Reading a Designed Interface One Substitution at a Time

Our target today is a DUF1579 domain-containing protein, and the binder is a minibinder of 87 residues.

Target sequence: MAQDHLAASSPLPEHARLSAFAGEWDGEEMVFPSRWTAGGPATSRTVARMDLNGFYLIQDSVQMRDGKQVFATHGLFTYDRDDRTYKLFWYDSLGYTPPSPASGGWVGNTLTLVRGSLRGNARHVYEIINEDSYSLKIQFSPDAEGWADVLTGVYRRIH

Starting design: MRGVSREELRRRFREAMRKPWFRDRLKELLAEVFREQFIQQAVNALDDDQLFDLFIDLYEELEPDDPDYELVVDLYEEFYDKFVRGR

Computed backbone of the complex, before any changes:
Amino acid sequence: MAQDHLAASSPLPEHARLSAFAGEWDGEEMVFPSRWTAGGPATSRTVARMDLNGFYLIQDSVQMRDGKQVFATHGLFTYDRDDRTYKLFWYDSLGYTPPSPASGGWVGNTLTLVRGSLRGNARHVYEIINEDSYSLKIQFSPDAEGWADVLTGVYRRIH
Amino acid sequence: MRGVSREELRRRFREAMRKPWFRDRLKELLAEVFREQFIQQAVNALDDDQLFDLFIDLYEELEPDDPDYELVVDLYEEFYDKFVRGR
């Protein structure tokens, strides 16, 4: 019996739920300071779309400080039906090659995705506020017991 | 490590962090080991005690085939020689 290409695969409701983030967004962000780098306010522009037959949310974001682009990211969000978790493959404009995706899921209107290693733990915490706004916290924990903010933001849909 | 408590290593690490040469070496290590932008930023925001715990945990848990292994071991051994043994 031929496997699967006789009928088109369809995304699951879990894939479709990611469409809440699709669109164009203006972000107001706060970058937290470190020992060698001042923090401060930033802005961002995010464009995201459901793509690849609706299985992925493809997200591109640029961050500006003092009128200059200082950082950019490319994120691929999906739902992994094999282990029943959401996945985030996250790439940045500093050339880091991620060894593995972040993973997690929804609790209420909050999507939390965690990536851990011997180098500590990062998590992305997305909260849907309404159909035209969401918030993000990017947080770090060396031991997954206490989480510190690295970046926070509130994003408003353009049109 | 053996024969020296973690509490004493922590105290010696605080002493080491007062030396500009050690802070510079640690800063370079952190930049090489924590290459993801937000993680590097976050690690640079840790206080000295949190940074100590992360550094010691890395030293204890990295496998010899990790690309950062020699960098971490080299700094740990210099730390130990200079601040624990008093060399």
């Amino acid at each position: 019996m031929a496997q699967d290409h006789l009928a088109a695969s369809s995304p699951l409701p879990e894939h479709a739920r990611l469409s809440a983030f699709a669109g164009e967004w203006d972000g107001e962000e706060m970058v937290f300071p470190s020992r060698w780098t001042a923090g401060g306010p930033a802005t961002s522009r995010t464009v995201a779309r459901m793509d690849l037959n609706g299985f992925y949310l493809i997200q591109d974001s640029v961050q500006m400080r003092d009128g200059k682009q200082v950082f950019a990211t490319h994120g691929l969000f999906t739902y992994d039906r094999d282990d029943r978790t959401y996945k985030l493959f996250w790439y940045d404009s500093l050339g880091y090659t991620p060894p593995s995706p972040a993973s997690g899921g929804w609790v209420g209107n909050t999507l939390t995705l965690v990536r851990g290693s011997l180098r500590g733990n990062a998590r992305h915490v997305y909260e849907i506020i309404n159909e035209d706004s969401y918030s993000l916290k990017i947080q770090f924990s060396p031991d997954a017991e206490g989480w510190a903010d690295v970046l926070t933001g509130v994003y408003r849909r353009i049109h | 490590m053996r024969g020296v408590s973690r509490e004493e290593l922590r105290r010696r690490f605080r002493e080491a962090m007062r030396k500009p040469w050690f802070r510079d070496r640690l800063k370079e290590l952190l930049a090489e080991v924590f290459r993801e932008q937000f993680i590097q930023q976050a690690v640079n925001a840790l206080d000295d005690d949190q940074l100590f715990d992360l550094f010691i945990d890395l030293y204890e848990e990295l496998e010899p085939d990790d690309p950062d292994y020699e960098l971490v071991v080299d700094l740990y051994e210099e730390f130990y020689d200079k601040f624990v043994r008093g060399r």

Every structure and every ranking I describe is computed, a judgment of how good the interface looks on paper, and no experiment stands behind any of it.

The first mutant carries R35G + E36L + V43A, with the starting design as the baseline. In the binder, R35 and E36 sit in a loop, where both touch the target's Y96, and E36 also forms a salt bridge with the target's R115. V43, on helix 3, rests against F140. The mutant ranks far lower, and the baseline stays. The model can no longer place the binder with confidence, so there are no new contacts to read. One likely contributor is E36L, since leucine has no charge to offer R115.

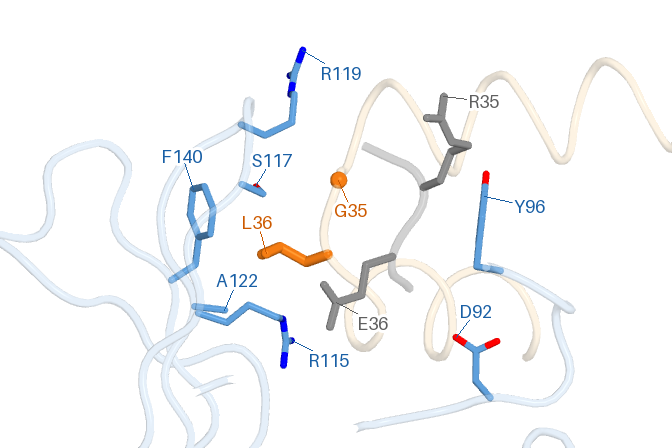
Close-up of E36L and R35G, with the old side chains in gray, the new ones in orange, and target residues D92, Y96, R115, S117, R119, A122 and F140 in blue. These views use one predicted model apiece and draw its polar contacts as dashes; the text follows the consensus of the predictions, so the two can differ.

The next mutant is V33D + E36Y + V43I. V33, on helix 2, makes a backbone hydrogen bond to the target's R119 and also touches its side chain. E36 and V43 have the partners we just met. This combination is strongly disfavored by the calculation, again without a dependable pose, and the baseline is unchanged. Tyrosine, like leucine, is uncharged, so losing the pairing with R115 may matter here too, though three changes arrive together.

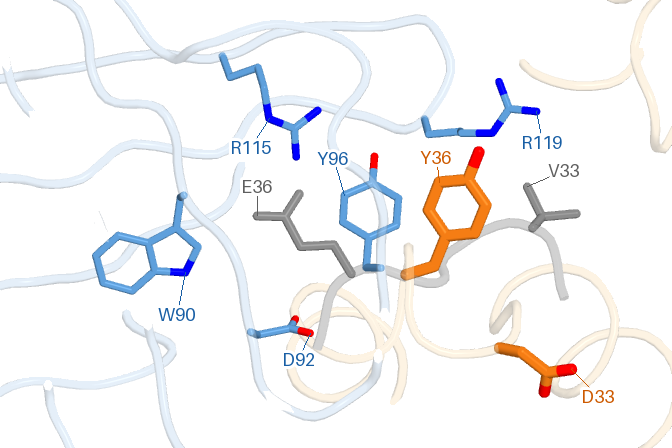
Close-up of E36Y and V33D laid onto the earlier design's pose, with target residues W90, D92, Y96, R115 and R119.

Now K27E + V33Q + F38V. K27 lies against the target's W36 from helix 2, V33 is the R119 neighbor, and F38, on helix 3, sits among F71, I138, V150 and L151. Binding is predicted to weaken greatly, and we keep the baseline. The modelled complex loses its definition. Valine fills much less space than phenylalanine and brings no polar group in exchange, which may be part of the story.

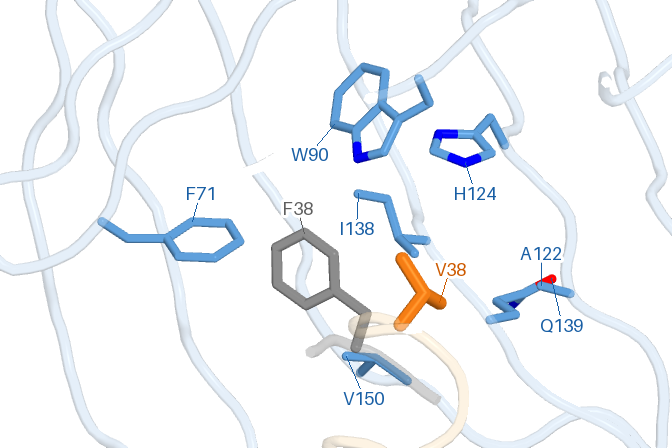
Close-up of F38V, with target residues F71, W90, A122, H124, I138, Q139 and V150.

Next comes K27R + Q37M + Q41T. K27 still touches W36. Q37 contacts F71 and L94, while the side chain of Q41 hydrogen-bonds to the target's backbone at F32 and V150. The mutant falls far below the baseline, which therefore stands, and its placement is uncertain. Threonine is shorter than glutamine, so it may not reach the same backbone partners, but the other two substitutions could be equally responsible.

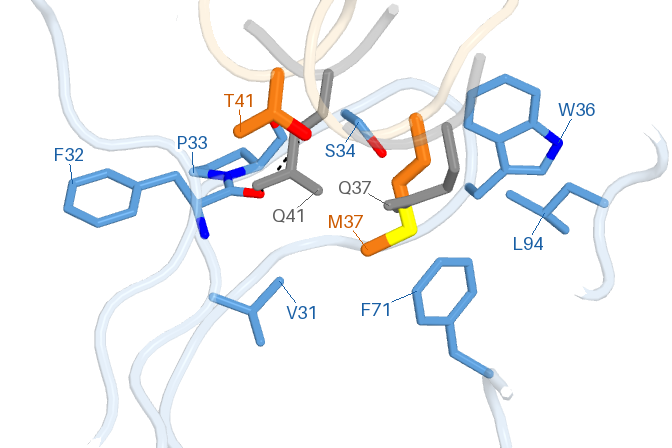
Close-up of Q41T and Q37M, with target residues V31, F32, P33, S34, W36, F71 and L94.

Consider E36D + Q40M + A42G. E36 holds the salt bridge to R115, Q40 has no steady partner, and A42 touches F140. This mutant ranks higher than the starting design, and all three substitutions carry forward into a new baseline. D36 keeps the salt bridge and now touches P98 rather than Y96. M40 comes only lightly near Y96, and G42 grazes F140 and V150. Nearby, F38 gains W90 and H124 but gives up L151, and the binder's R35 ends up close to R119, a pairing of like charges. Aspartate preserves the negative charge opposite R115, which probably helps the loop tolerate the change. Which substitution brings the gain is not resolved.

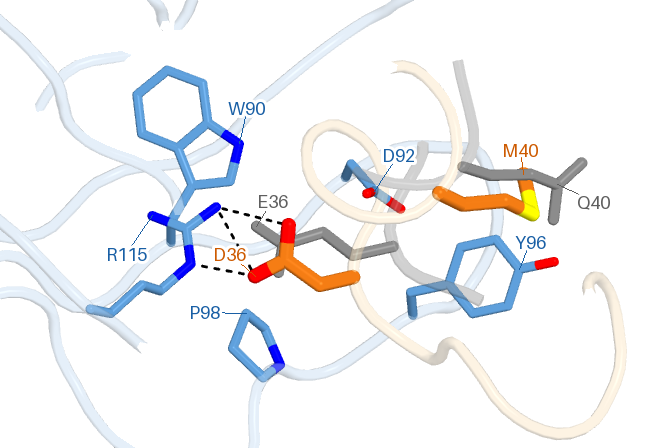
Close-up of E36D and Q40M, with target residues W90, D92, Y96, P98 and R115.

On that baseline we try F34Y + L46Y + L62I. F34 touches R119 from helix 2. L46 makes a backbone hydrogen bond to the target's R35 and rests on F140 and P142, and L62 only brushes L118 and R119. The calculation places this mutant far lower, so nothing carries forward. No trustworthy pose remains. Tyrosine is bulkier than leucine and may not fit against F140 and P142, although F34Y could also contribute.

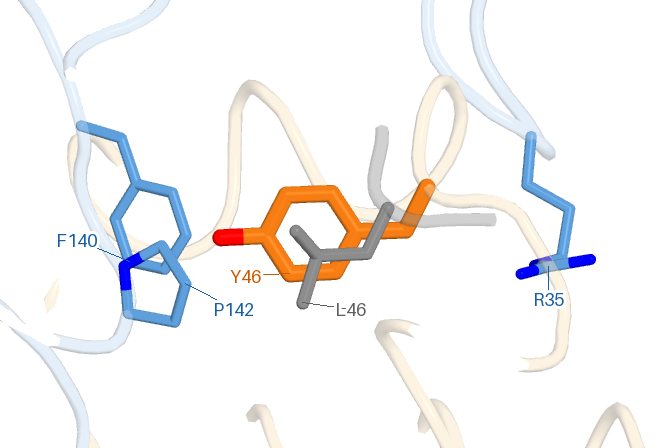
Close-up of L46Y laid onto the earlier design's pose, with target residues R35, F140 and P142.

The following mutant has F34L + F38G + E63D. F34 touches R119, F38 reaches F71, W90, H124 and I138, and E63 has no steady contact. Predicted binding drops sharply, and the baseline holds. The binder's position is again unclear. Glycine has no side chain with which to replace any of the contacts of F38, a plausible cause, but not an isolated one.

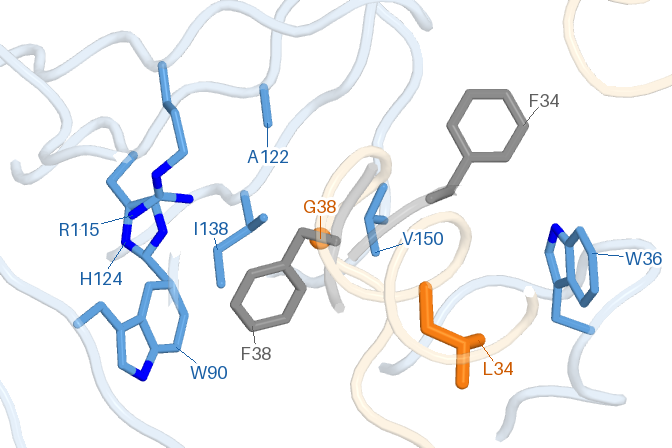
Close-up of F38G and F34L, with target residues W36, W90, R115, A122, H124, I138 and V150.

Here is a single substitution, F34M, at the position that touches R119. It is predicted to strengthen binding, and M34 joins the baseline. With nothing else changed, the credit belongs to this substitution. M34 still touches R119, and L54 now does so as well, while V33 loses its side-chain contact with R119 and F38 loses H124. Methionine is flexible and nonpolar, so it may settle more easily along the arginine's side chain, but the contacts alone don't prove it.

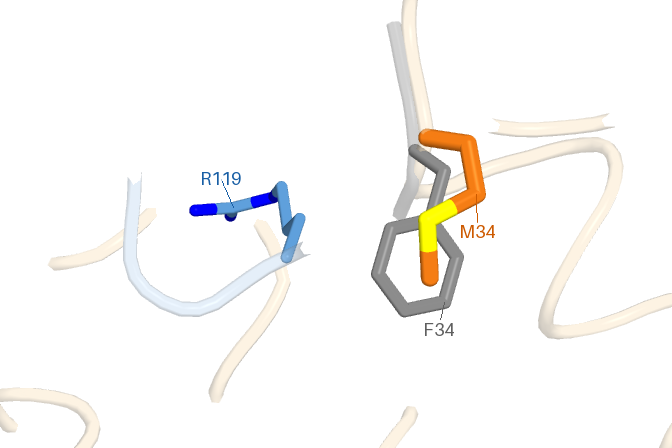
Close-up of F34M, with target residue R119.

Now M34F + Q37F + I39K. M34 touches R119, Q37 touches F71 and L94, and I39 lies against G120, N121, A122 and F140. The mutant ranks far below the baseline, which we retain, and its pose can't be trusted. M34F reverses a helpful change, yet earlier designs with F34 are placed confidently, so that reversal alone is unlikely to explain so large a fall. The contacts don't say which of the others matters.

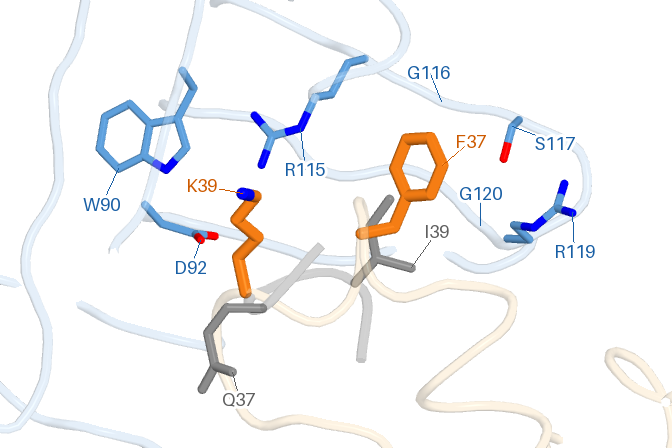
Close-up of I39K and Q37F laid onto the earlier design's pose, with target residues W90, D92, R115, G116, S117, R119 and G120.

Next, R23Q + F38D + N44L. R23 brushes W36 from helix 2. F38 touches F71, W90, I138 and V150. N44 shares a backbone-to-backbone hydrogen bond with the target's R35 and rests on W36. The calculation favors this mutant, and all three changes enter the baseline. D38 forms a salt bridge with R115, a hydrogen bond to W90 and a contact with I138. L44 keeps both of N44's interactions, and Q23 stays lightly near R35 and W36. Q37 adds Y96, while Q41 adds a hydrogen bond to T37 but leaves V150. An acid facing R115 is a sensible exchange of aromatic surface for charge pairing, though the gain belongs to the group.

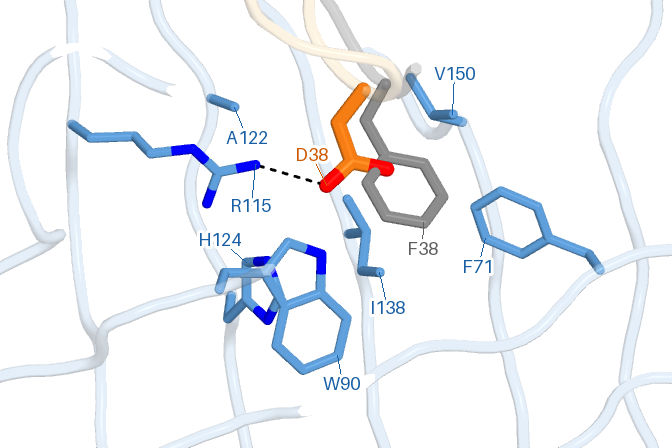
Close-up of F38D, with target residues F71, W90, R115, A122, H124, I138 and V150.

We then test Q23E + L30M + L46M. Q23 is lightly placed by R35 and W36, L30 has no steady contact, and L46 has its backbone bond to R35 plus F140 and P142. This one ranks lower, a plain loss rather than a collapse, and the baseline remains. E23 gains a salt bridge with the target's R35 and touches W36, M46 keeps all of L46's contacts, and L62 picks up L118. D38, however, loses its hydrogen bond to W90. These contacts don't settle why the mutant does worse, and a new salt bridge evidently doesn't guarantee a gain.

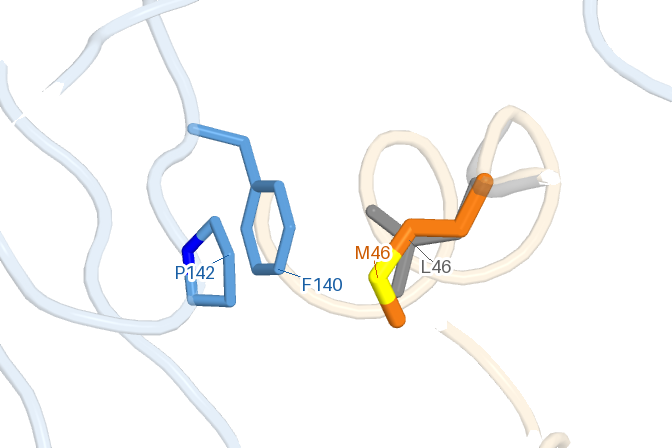
Close-up of L46M, with target residues F140 and P142.

Another triple is V33D + D36T + V43W. V33 provides the backbone bond to R119, D36 the salt bridge to R115, and V43 the contact with F140. Binding is predicted to be much weaker, and the baseline is kept. No clear pose emerges. Threonine can't supply the charge that D36 gives R115, so that loss is a reasonable suspect, alongside the much larger tryptophan.

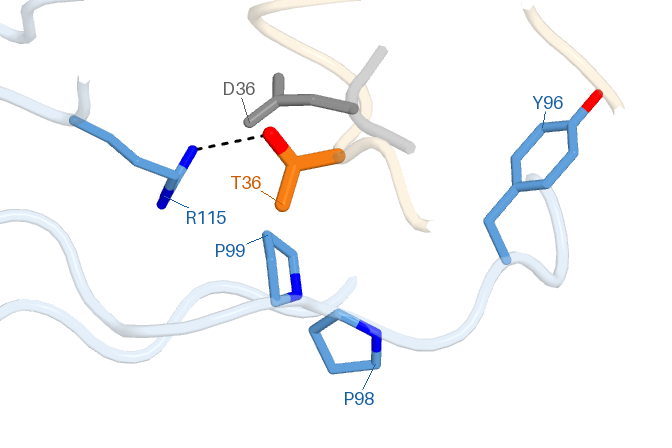
Close-up of D36T, with target residues Y96, P98, P99 and R115.

Now V33I + I39K + L58I. V33 has its backbone bond to R119, I39 touches G120, N121 and F140, and L58, on helix 4, rests on L118. The mutant moves above the baseline, and we carry all three forward. K39 hydrogen-bonds to S117 and to the backbone of G120, while touching R115, G120, N121, A122 and F140. I33 retains its backbone bond, and I58 contacts R119 as well as L118. D36 regains P98, Q41 regains V150, and D38 exchanges its W90 hydrogen bond for one to H124. Lysine can make polar interactions that isoleucine can't, a likely benefit here. Its earlier appearance, beside M34F and Q37F, evidently doesn't rule it out.

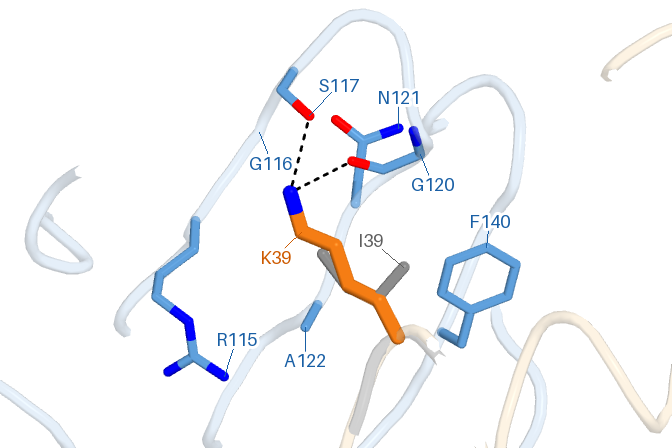
Close-up of I39K, with target residues R115, G116, S117, G120, N121, A122 and F140.

The next mutant is K27F + L44N + I58F. K27 and L44 both touch W36, L44 also has the backbone bond to R35, and I58 touches L118 and R119. It ranks far lower, leaving the baseline in place and the pose unresolved. Asparagine at 44 is compatible with earlier confident designs, so L44N alone is an unlikely cause. Phenylalanine at 58 may be too bulky, but K27F is also in play.

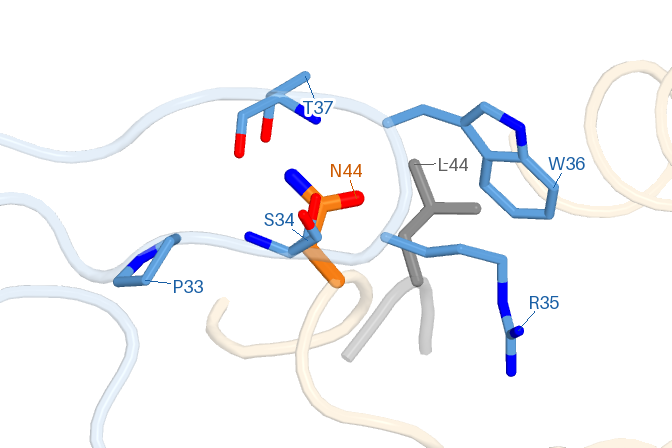
Close-up of L44N laid onto the earlier design's pose, with target residues P33, S34, R35, W36 and T37.

Finally, Q37F + L44N + I58F. Q37 touches F71, L94 and Y96, and the other two positions are as before. The calculation strongly disfavors this mutant too, and the baseline survives. Its placement is equally unsure. Q37F swaps a polar side chain for a large aromatic one, which may fit poorly, but I58F is present again and the two can't be separated.

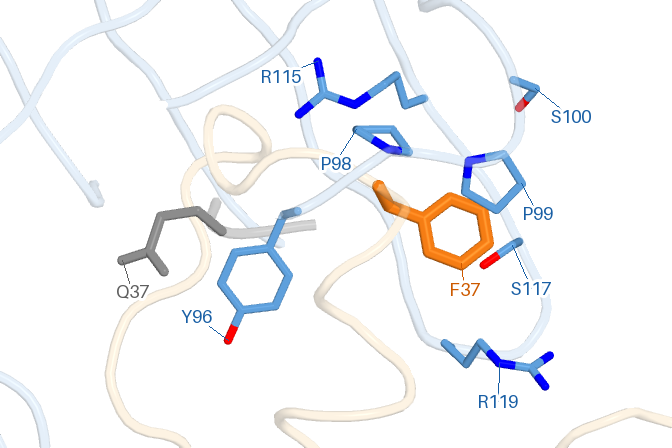
Close-up of Q37F laid onto the earlier design's pose, with target residues Y96, P98, P99, S100, R115, S117 and R119.

The best design overall is therefore the mutant that brought in V33I + I39K + L58I, on top of the changes already carried forward. It ranks far above the starting design, with a confidently predicted interface.

Final design: MRGVSREELRRRFREAMRKPWFQDRLKELLAEIMRDQDKMQGVLALDDDQLFDLFIDIYEELEPDDPDYELVVDLYEEFYDKFVRGR

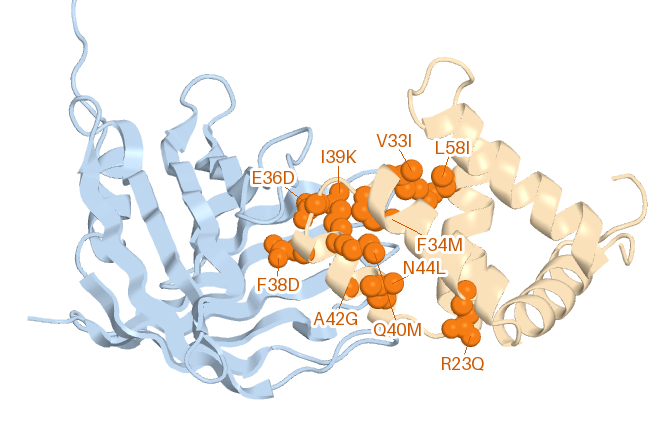
The whole final complex, with the target in pale blue, the binder in pale orange, and the side chains that differ from the start as orange spheres.

So what does this target seem to want? The predictions favor acids facing R115. Position 36 keeps its salt bridge as glutamate or aspartate, while leucine, tyrosine and threonine there all appear in mutants that fall far. At 38, aspartate arrives with a gain, whereas valine and glycine arrive with large losses. Lysine at 39 adds hydrogen bonds around S117 and G120. These lessons come from grouped changes, so hold them with some doubt.

Around R119, methionine at 34 is the one gain we can assign to a single substitution. Position 33 supplies a backbone bond and accepts valine or isoleucine; groups containing aspartate or glutamine there do badly. Acids at 66 and 68 pair with R119, and D48 pairs with the target's R35. None of those three is ever varied, so keeping them is the cautious choice.

Near W36, the predictions favor keeping K27, and leucine at 44 works well. Glutamines at 37 and 41 are worth preserving: the first spans F71, L94 and Y96, and the second bonds to the target's F32 backbone and to T37. Modest nonpolar side chains suit V43 against F140, L46 against F140 and P142, and leucine or isoleucine at 58 against L118.

What to avoid, then, is removing the acid opposite R115, or forcing large aromatics into 37, 46 or 58, with the reminder that those aromatics are never tested alone.